Interviewer: A tryptophan sits among the helices of this site, which belongs to a globin from Micrococcales. The binder is an 80-residue miniprotein.

The target sequence is: MGDAREAAEAASSDSFYAQVGGHETFEKLTREFYARVAEDPDFKALYPEQDLGPAEERLRMFLEQYWGGPTTYSEQRGHPRLRMRHAPFPVDTWARETWLRHMRAAMDTLELSPLHDGIMWDYFDRAAHAMVNRPG

The starting binder is: PSLMEKYPAYFMPLAIALMAGYGPGKELSDEELEDLASLLAEFFETEEFIRLFEESGGNVDDEEAFELFREHIEEVERQQ

The predicted pose of the binder on its target:
């Protein structure tokens, strides 16, 4: 194990990413999620590509970065100061609920503490619901 | 139909990731998530994003997508 790599990871050791188990946790999460997508042909048809490998890698990288992984691209800009924007995000209820169902099952395989599980799930659930604007 | 209507399973995790670019180290409120989701719905309809999506075959580069989203937000902010 490389000392320089360990030192870089120690510098980010306070991140939520590190607290939940780092790369291995997010690798398992996205593997379990996409294994379930692969067995759900109606949902898989909603991806533009037939091979889910690139989608799995992108999701893993995005989630690692969000929670402070060592390759995280971070932007220090404040939140937008906009009001009264209500553009519809055209994801129907079925797609949202199917995504959440597969993600919940994948999350369960991680066996995280109730605190860590709650933090990750709260984001997935709230973000998915922020996007739904009509019944499917 | 729009790209989001055709491929919602692709765009949900991309949206989640792009929202995260505005929240690292800080819990996003429901209002902040709703604002970002609205901005993302507009962004995914821009010619700039559609070109990126089509040229990549749906395998967009995450840094490039995030930079374009940041530019979209800045333009919207200048208009208010």
């Amino acid at each position: 194990m490389g000392d320089a790599r360990e030192a870089a990871e120690a510098a980010s050791s306070d991140s939520f990413y590190a607290q939940v188990g780092g790369h291995e946790t997010f690798e398992k999460l996205t593997r379990e999620f996409y294994a379930r997508v692969a067995e759900d042909p109606d949902f898989k048809a909603l991806y533009p590509e037939q091979d889910l490998g690139p989608a799995e890698e992108r999701l893993r990288m995005f989630l690692e970065q969000y929670w402070g992984g060592p390759t995280t691209y971070s932007e220090q800009r404040g939140h937008p100061r906009l009001r009264m924007r209500h553009a519809p995000f055209p994801v129907d209820t079925w797609a949202r609920e199917t995504w959440l169902r597969h993600m919940r099952a994948a999350m369960d395989t991680l066996e995280l503490s109730p605190l860590h599980d709650g933090i990750m799930w709260d984001y997935f659930d709230r973000a998915a619901h922020a996007m739904v604007n009509r019944p499917g | 139909p729009s790209l989001m209507e055709k491929y919602p399973a692709y765009f949900m995790p991309l949206a989640i990731a792009l929202m995260a670019g505005y929240g690292p180290g800080k819990e996003l409120s429901d209002e902040e998530l709703e604002d970002l989701a609205s901005l993302l719905a507009e962004f995914f309809e821009t010619e700039e994003f559609i070109r990126l999506f089509e040229e990549s075959g749906g395998n967009v580069d995450d840094e490039e997508a995030f930079e374009l989203f940041r530019e979209h937000i800045e333009e919207v902010e200048r208009q208010q």

How does the binder meet that tryptophan?

Designer: Binder M12 and I16, on the first helix, both rest against it at target position W99. The structures here are computed, and every effect comes from a model's assessment of the interface, with nothing measured.

Interviewer: What does the binder variant M4->V/D62->L do?

Designer: M4, in the opening loop, lies against target F89 and P90, and D62, in helix 4, against target F62. Predicted affinity is about the same, so neither substitution is kept. V4 retains methionine's partners, while L62 only grazes target R58 and Y73.

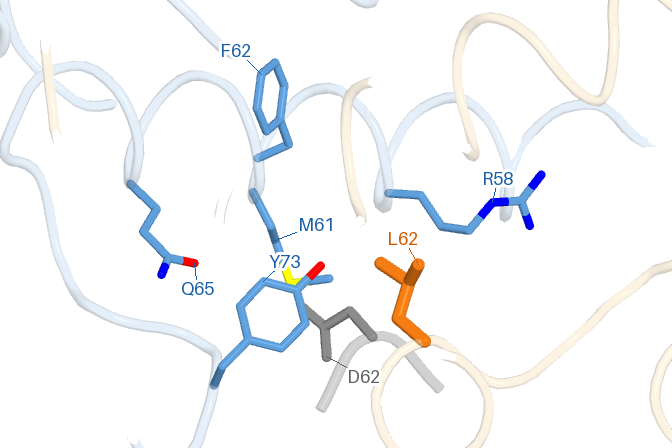
D62->L near target R58, F62 and Y73, with the old side chain gray, the new one orange and target residues blue. In every panel, a dashed line is a polar contact in that particular model; some don't hold up in repeat predictions, and the text doesn't count them.

Interviewer: And I16->Y/A20->W, in helix 1?

Designer: I16 touches target W99, Y123, A127 and M131, and A20 meets target Y66. Predicted affinity decreases sharply, and the binder can no longer be placed reliably. The rings may be too bulky, though either could be responsible.

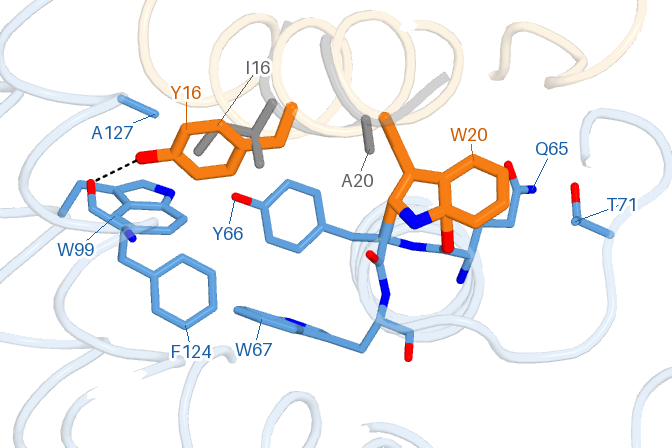
I16->Y/A20->W with target Y66, W99, F124 and A127.

Interviewer: What about P8->W/A37->F?

Designer: P8, in helix 1, contacts target L46, V91 and A95, while A37, in helix 2, contacts target A130 and M131. This variant has far lower predicted affinity and no dependable binding arrangement. Crowding at one or both positions is plausible.

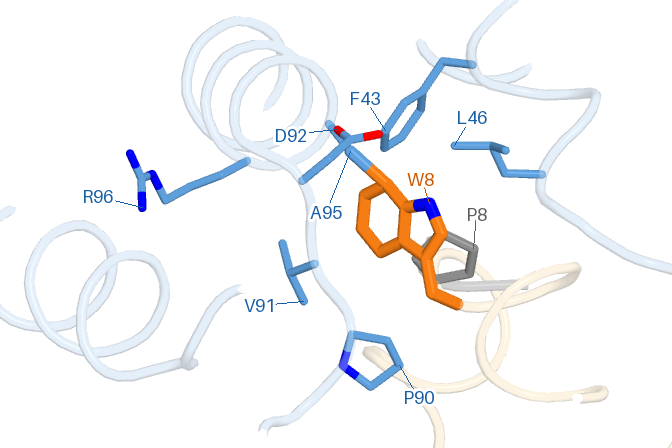
P8->W among target L46, V91 and A95.

Interviewer: How does K6->M fare?

Designer: K6, in the opening loop, just brushes target L46. With methionine, predicted affinity decreases greatly, and the binder's placement becomes uncertain. So light a contact does not explain the loss.

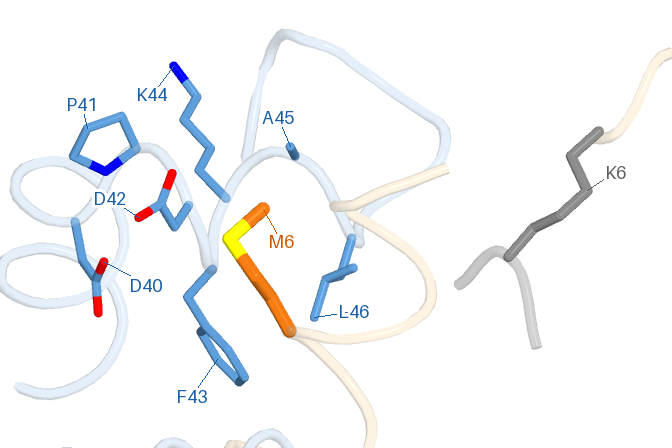
K6->M, laid onto the earlier design's pose, near target D42, A45 and L46.

Interviewer: What happens with P24->A?

Designer: P24, in the loop after helix 1, lightly touches target Y66, S74 and E75. Predicted affinity increases, making this the best design so far. A24 settles against target Q65, binder L18 gains target F62, and binder V60 forms a backbone hydrogen bond with target R58, although some contacts elsewhere go. Removing proline's rigid ring may let the loop sit more comfortably.

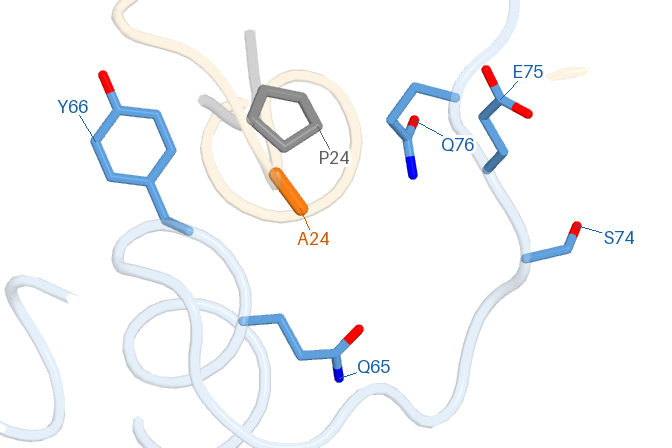
P24->A beside target Q65, Y66, S74 and E75.

Interviewer: With A24 carried forward, what does I16->L do?

Designer: I16 now rests on target W99, Y123 and M131, with a backbone hydrogen bond to Y123. Predicted affinity is lower with leucine. It keeps that bond but trades target M131 for F124 and A127. The side chains are equal in size, so isoleucine's branching near the backbone probably fits better.

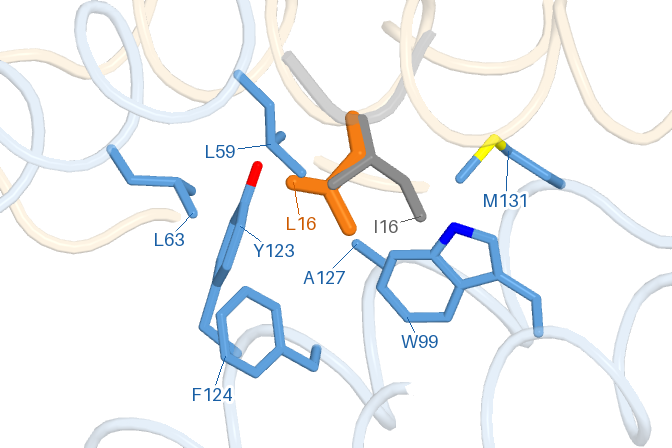
I16->L among target W99, Y123, F124, A127 and M131.

Interviewer: And G23->A/L33->M?

Designer: G23 ends helix 1, skimming target Y66, and L33, in helix 2, lies on target R126 and A127. Together the substitutions decrease predicted affinity. A23 presses on target Y66, M33 exchanges target A127 for Y123, and binder M12 and M19 lose target M131. Either change might shift the helices.

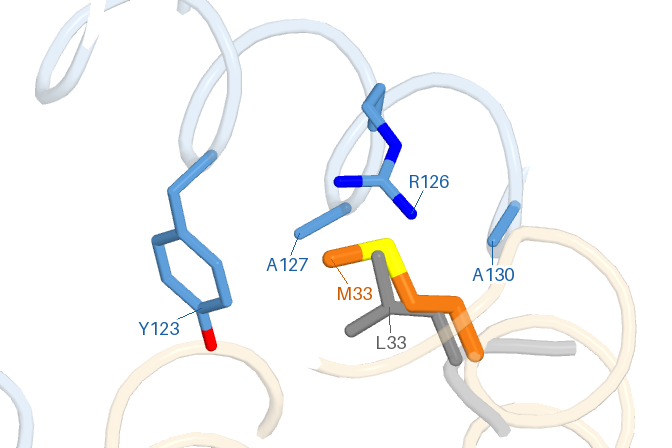
L33->M with target Y123, R126 and A127.

Interviewer: What comes of Y10->F/N59->E?

Designer: Y10, in helix 1, touches target Y47 and P48 and bonds backbone to backbone with target L46. N59, in a loop, meets target E49 and P54. Predicted affinity hardly moves, and neither substitution is retained. F10 keeps the ring contacts without the backbone bond, and E59 touches only target E49. The tyrosine hydroxyl seems dispensable.

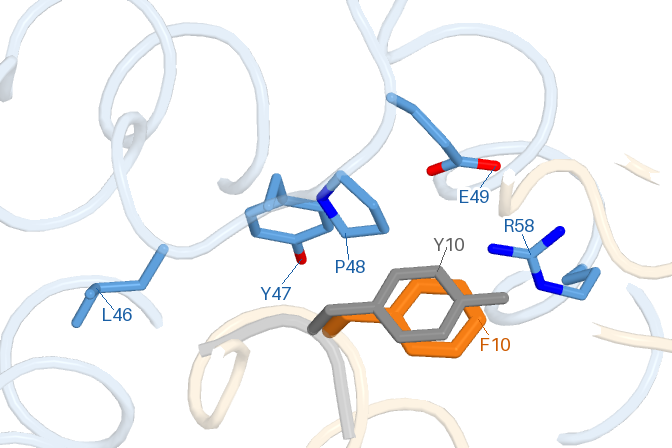
Y10->F beside target L46, Y47 and P48.

Interviewer: What about L18->A?

Designer: L18 reaches from helix 1 to target F62. Predicted affinity is much lower with alanine. A18 has no stable target contact, and binder D62 also loses target F62. Leucine likely provides nonpolar cover for that ring, which a methyl group cannot reach.

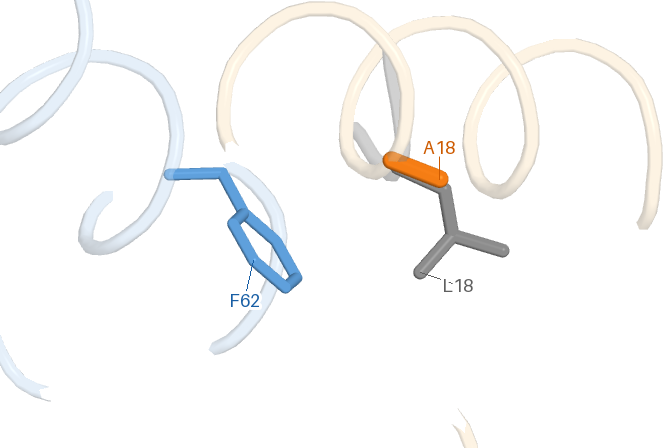
L18->A next to target F62.

Interviewer: How does E27->L compare?

Designer: E27, in a loop, sits near target D122, another negative charge. Predicted affinity is essentially unchanged, so glutamate stays. L27 removes that pairing and meets target Y66, which suggests the repulsion costs little, perhaps because water screens it.

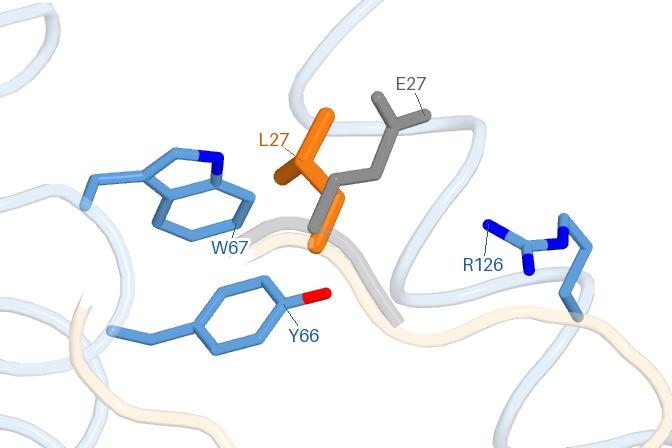
E27->L near target Y66, W67 and R126.

Interviewer: And A17->M?

Designer: A17, in helix 1, nestles against target L59 and F62. There is a large decrease in predicted affinity. M17 adds target R58, but binder L14 loses that residue, and binder Y7 loses target L46 and Y47. The longer side chain may wedge the helix out of position.

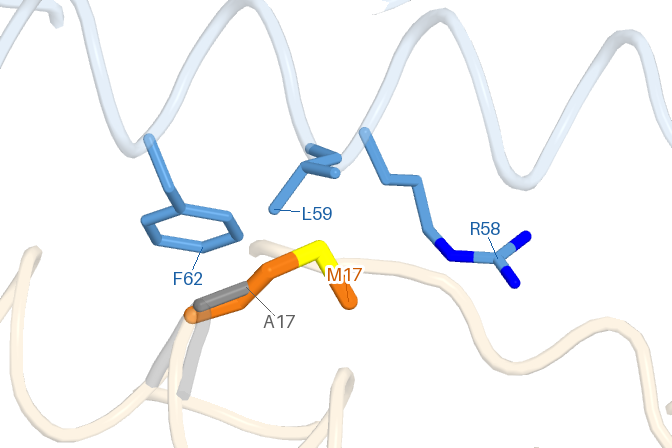
A17->M with target R58, L59 and F62.

Interviewer: What does I16->M give?

Designer: It replaces the isoleucine lying against target W99, Y123 and M131, and predicted affinity decreases. M16 reaches target A127 and A128 and keeps the backbone bond, but neither it nor binder A20 still packs against target Y123. As with leucine, being nonpolar appears insufficient without isoleucine's shape.

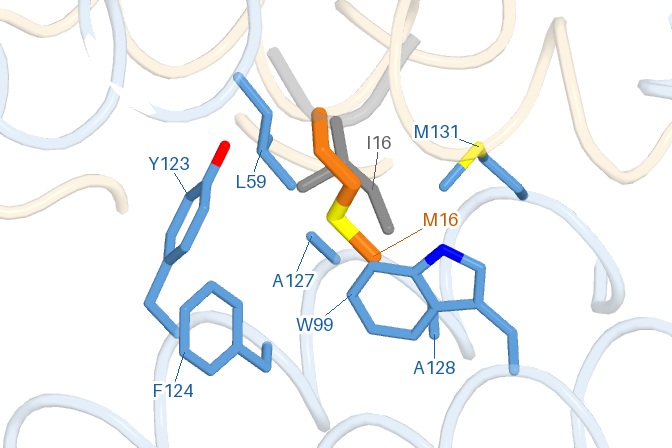
I16->M among target W99, Y123, A127, A128 and M131.

Interviewer: What about V60->I?

Designer: V60, in the loop before helix 4, makes a backbone hydrogen bond to target R58. Predicted affinity stays about level, and valine remains. I60 leans on that arginine instead, possibly an even exchange.

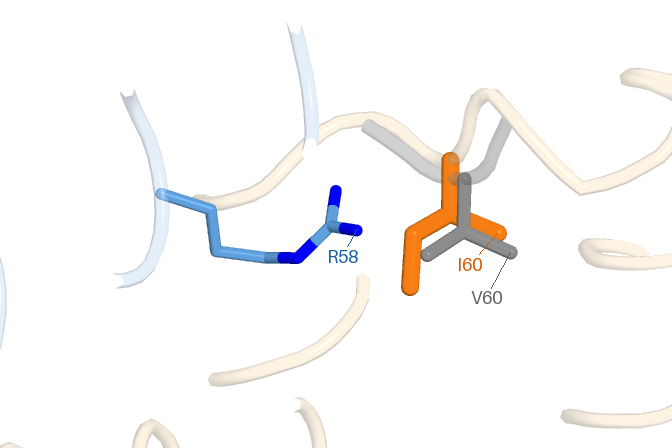
V60->I beside target R58.

Interviewer: How does L33->W/E42->D turn out?

Designer: Both lie in helix 2, L33 against target R126 and A127, and E42 against target A87. Predicted affinity is far lower, with no trustworthy pose from which to read contacts. Tryptophan may overfill the space, but the shorter acid could also contribute.

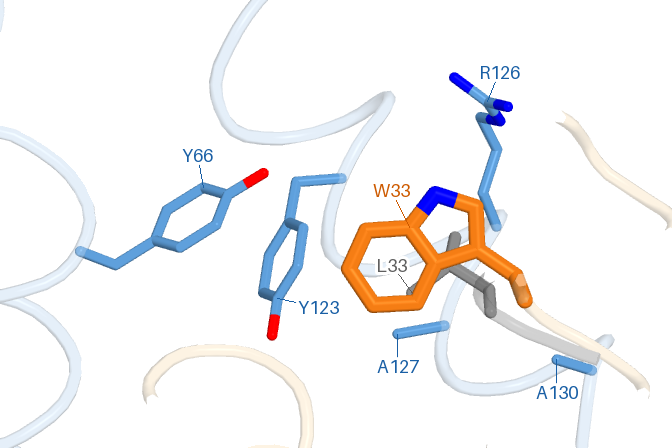
L33->W near target Y123, R126, A127 and A130.

Interviewer: And M12->I/P13->N?

Designer: In helix 1, M12 touches target V91, R96, W99, A128 and M131, and P13 touches target W99. Predicted affinity increases greatly, and this becomes the best design so far. I12 swaps target A128 for A95, N13 hydrogen-bonds to target Y34 and Y47, and binder P8 gains target V91 and A95. The amide may satisfy the tyrosine hydroxyls, and losing proline may relax the helix, but neither substitution is tested alone.

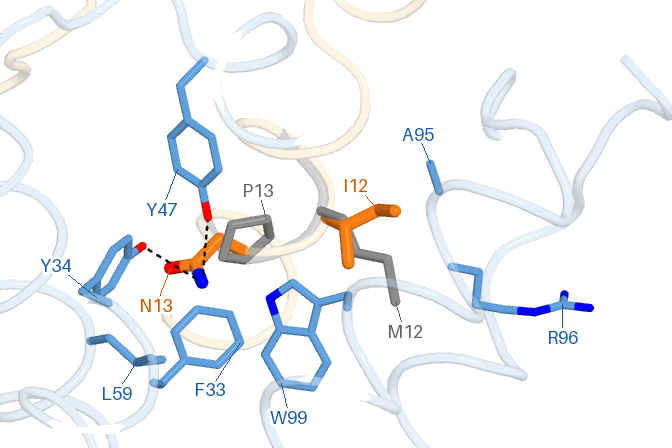
M12->I/P13->N with target Y34, Y47, A95 and W99.

Interviewer: Building on that design, what does Y7->F/A20->V do?

Designer: Y7, in the opening loop, covers target L46, Y47 and P48, and A20 fits against target F62, Y66 and Y123. Predicted affinity decreases steeply. F7 keeps the same partners, while V20 loses target F62 and binder I16 loses its packing and backbone bond with target Y123. I suspect valine crowds the helix, although the missing hydroxyl at position 7 may matter too.

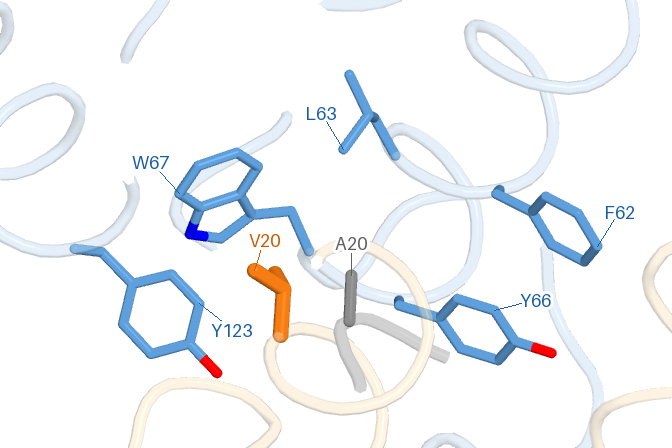
A20->V among target F62, Y66 and Y123.

Interviewer: What happens with N59->D?

Designer: N59 rests on target P54 from its loop. Predicted affinity is much the same, so asparagine stays. D59 keeps that contact and forms a salt bridge with target R58, but also sits near the negative target E49. Attraction and repulsion may cancel.

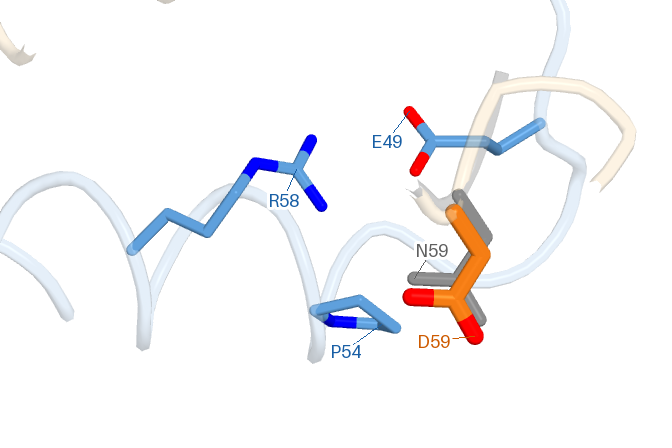
N59->D near target E49, P54 and R58.

Interviewer: Which design is best overall?

Designer: The one carrying M12->I/P13->N/P24->A, whose predicted affinity is far higher than the starting binder's.

Its sequence is: PSLMEKYPAYFINLAIALMAGYGAGKELSDEELEDLASLLAEFFETEEFIRLFEESGGNVDDEEAFELFREHIEEVERQQ

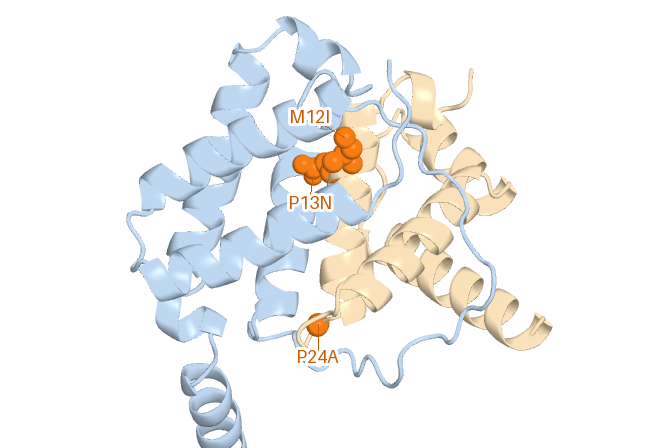
The whole final complex, with the target pale blue, the binder pale orange and the side chains from M12->I/P13->N/P24->A as orange spheres.

Interviewer: What does this target want from a binder?

Designer: The predictions favor a closely fitted first helix. Around target W99, they prefer isoleucine to leucine or methionine at binder position 16, and they favor I12 paired with N13, whose amide meets target Y34 and Y47. Against target F62, they favor a small alanine at binder position 17 and leucine's longer reach at 18. In the following loop, alanine is preferred to proline at 24.

They also favor keeping binder K6, for unclear reasons, and Y7, P8, A20, G23, L33, A37 and E42, though the evidence for those comes from paired substitutions. The changes tried at binder positions 4, 10, 27, 59, 60 and 62 make little predicted difference. The main thing to avoid is extra bulk, especially aromatic rings, where the first two helices already lie against the target.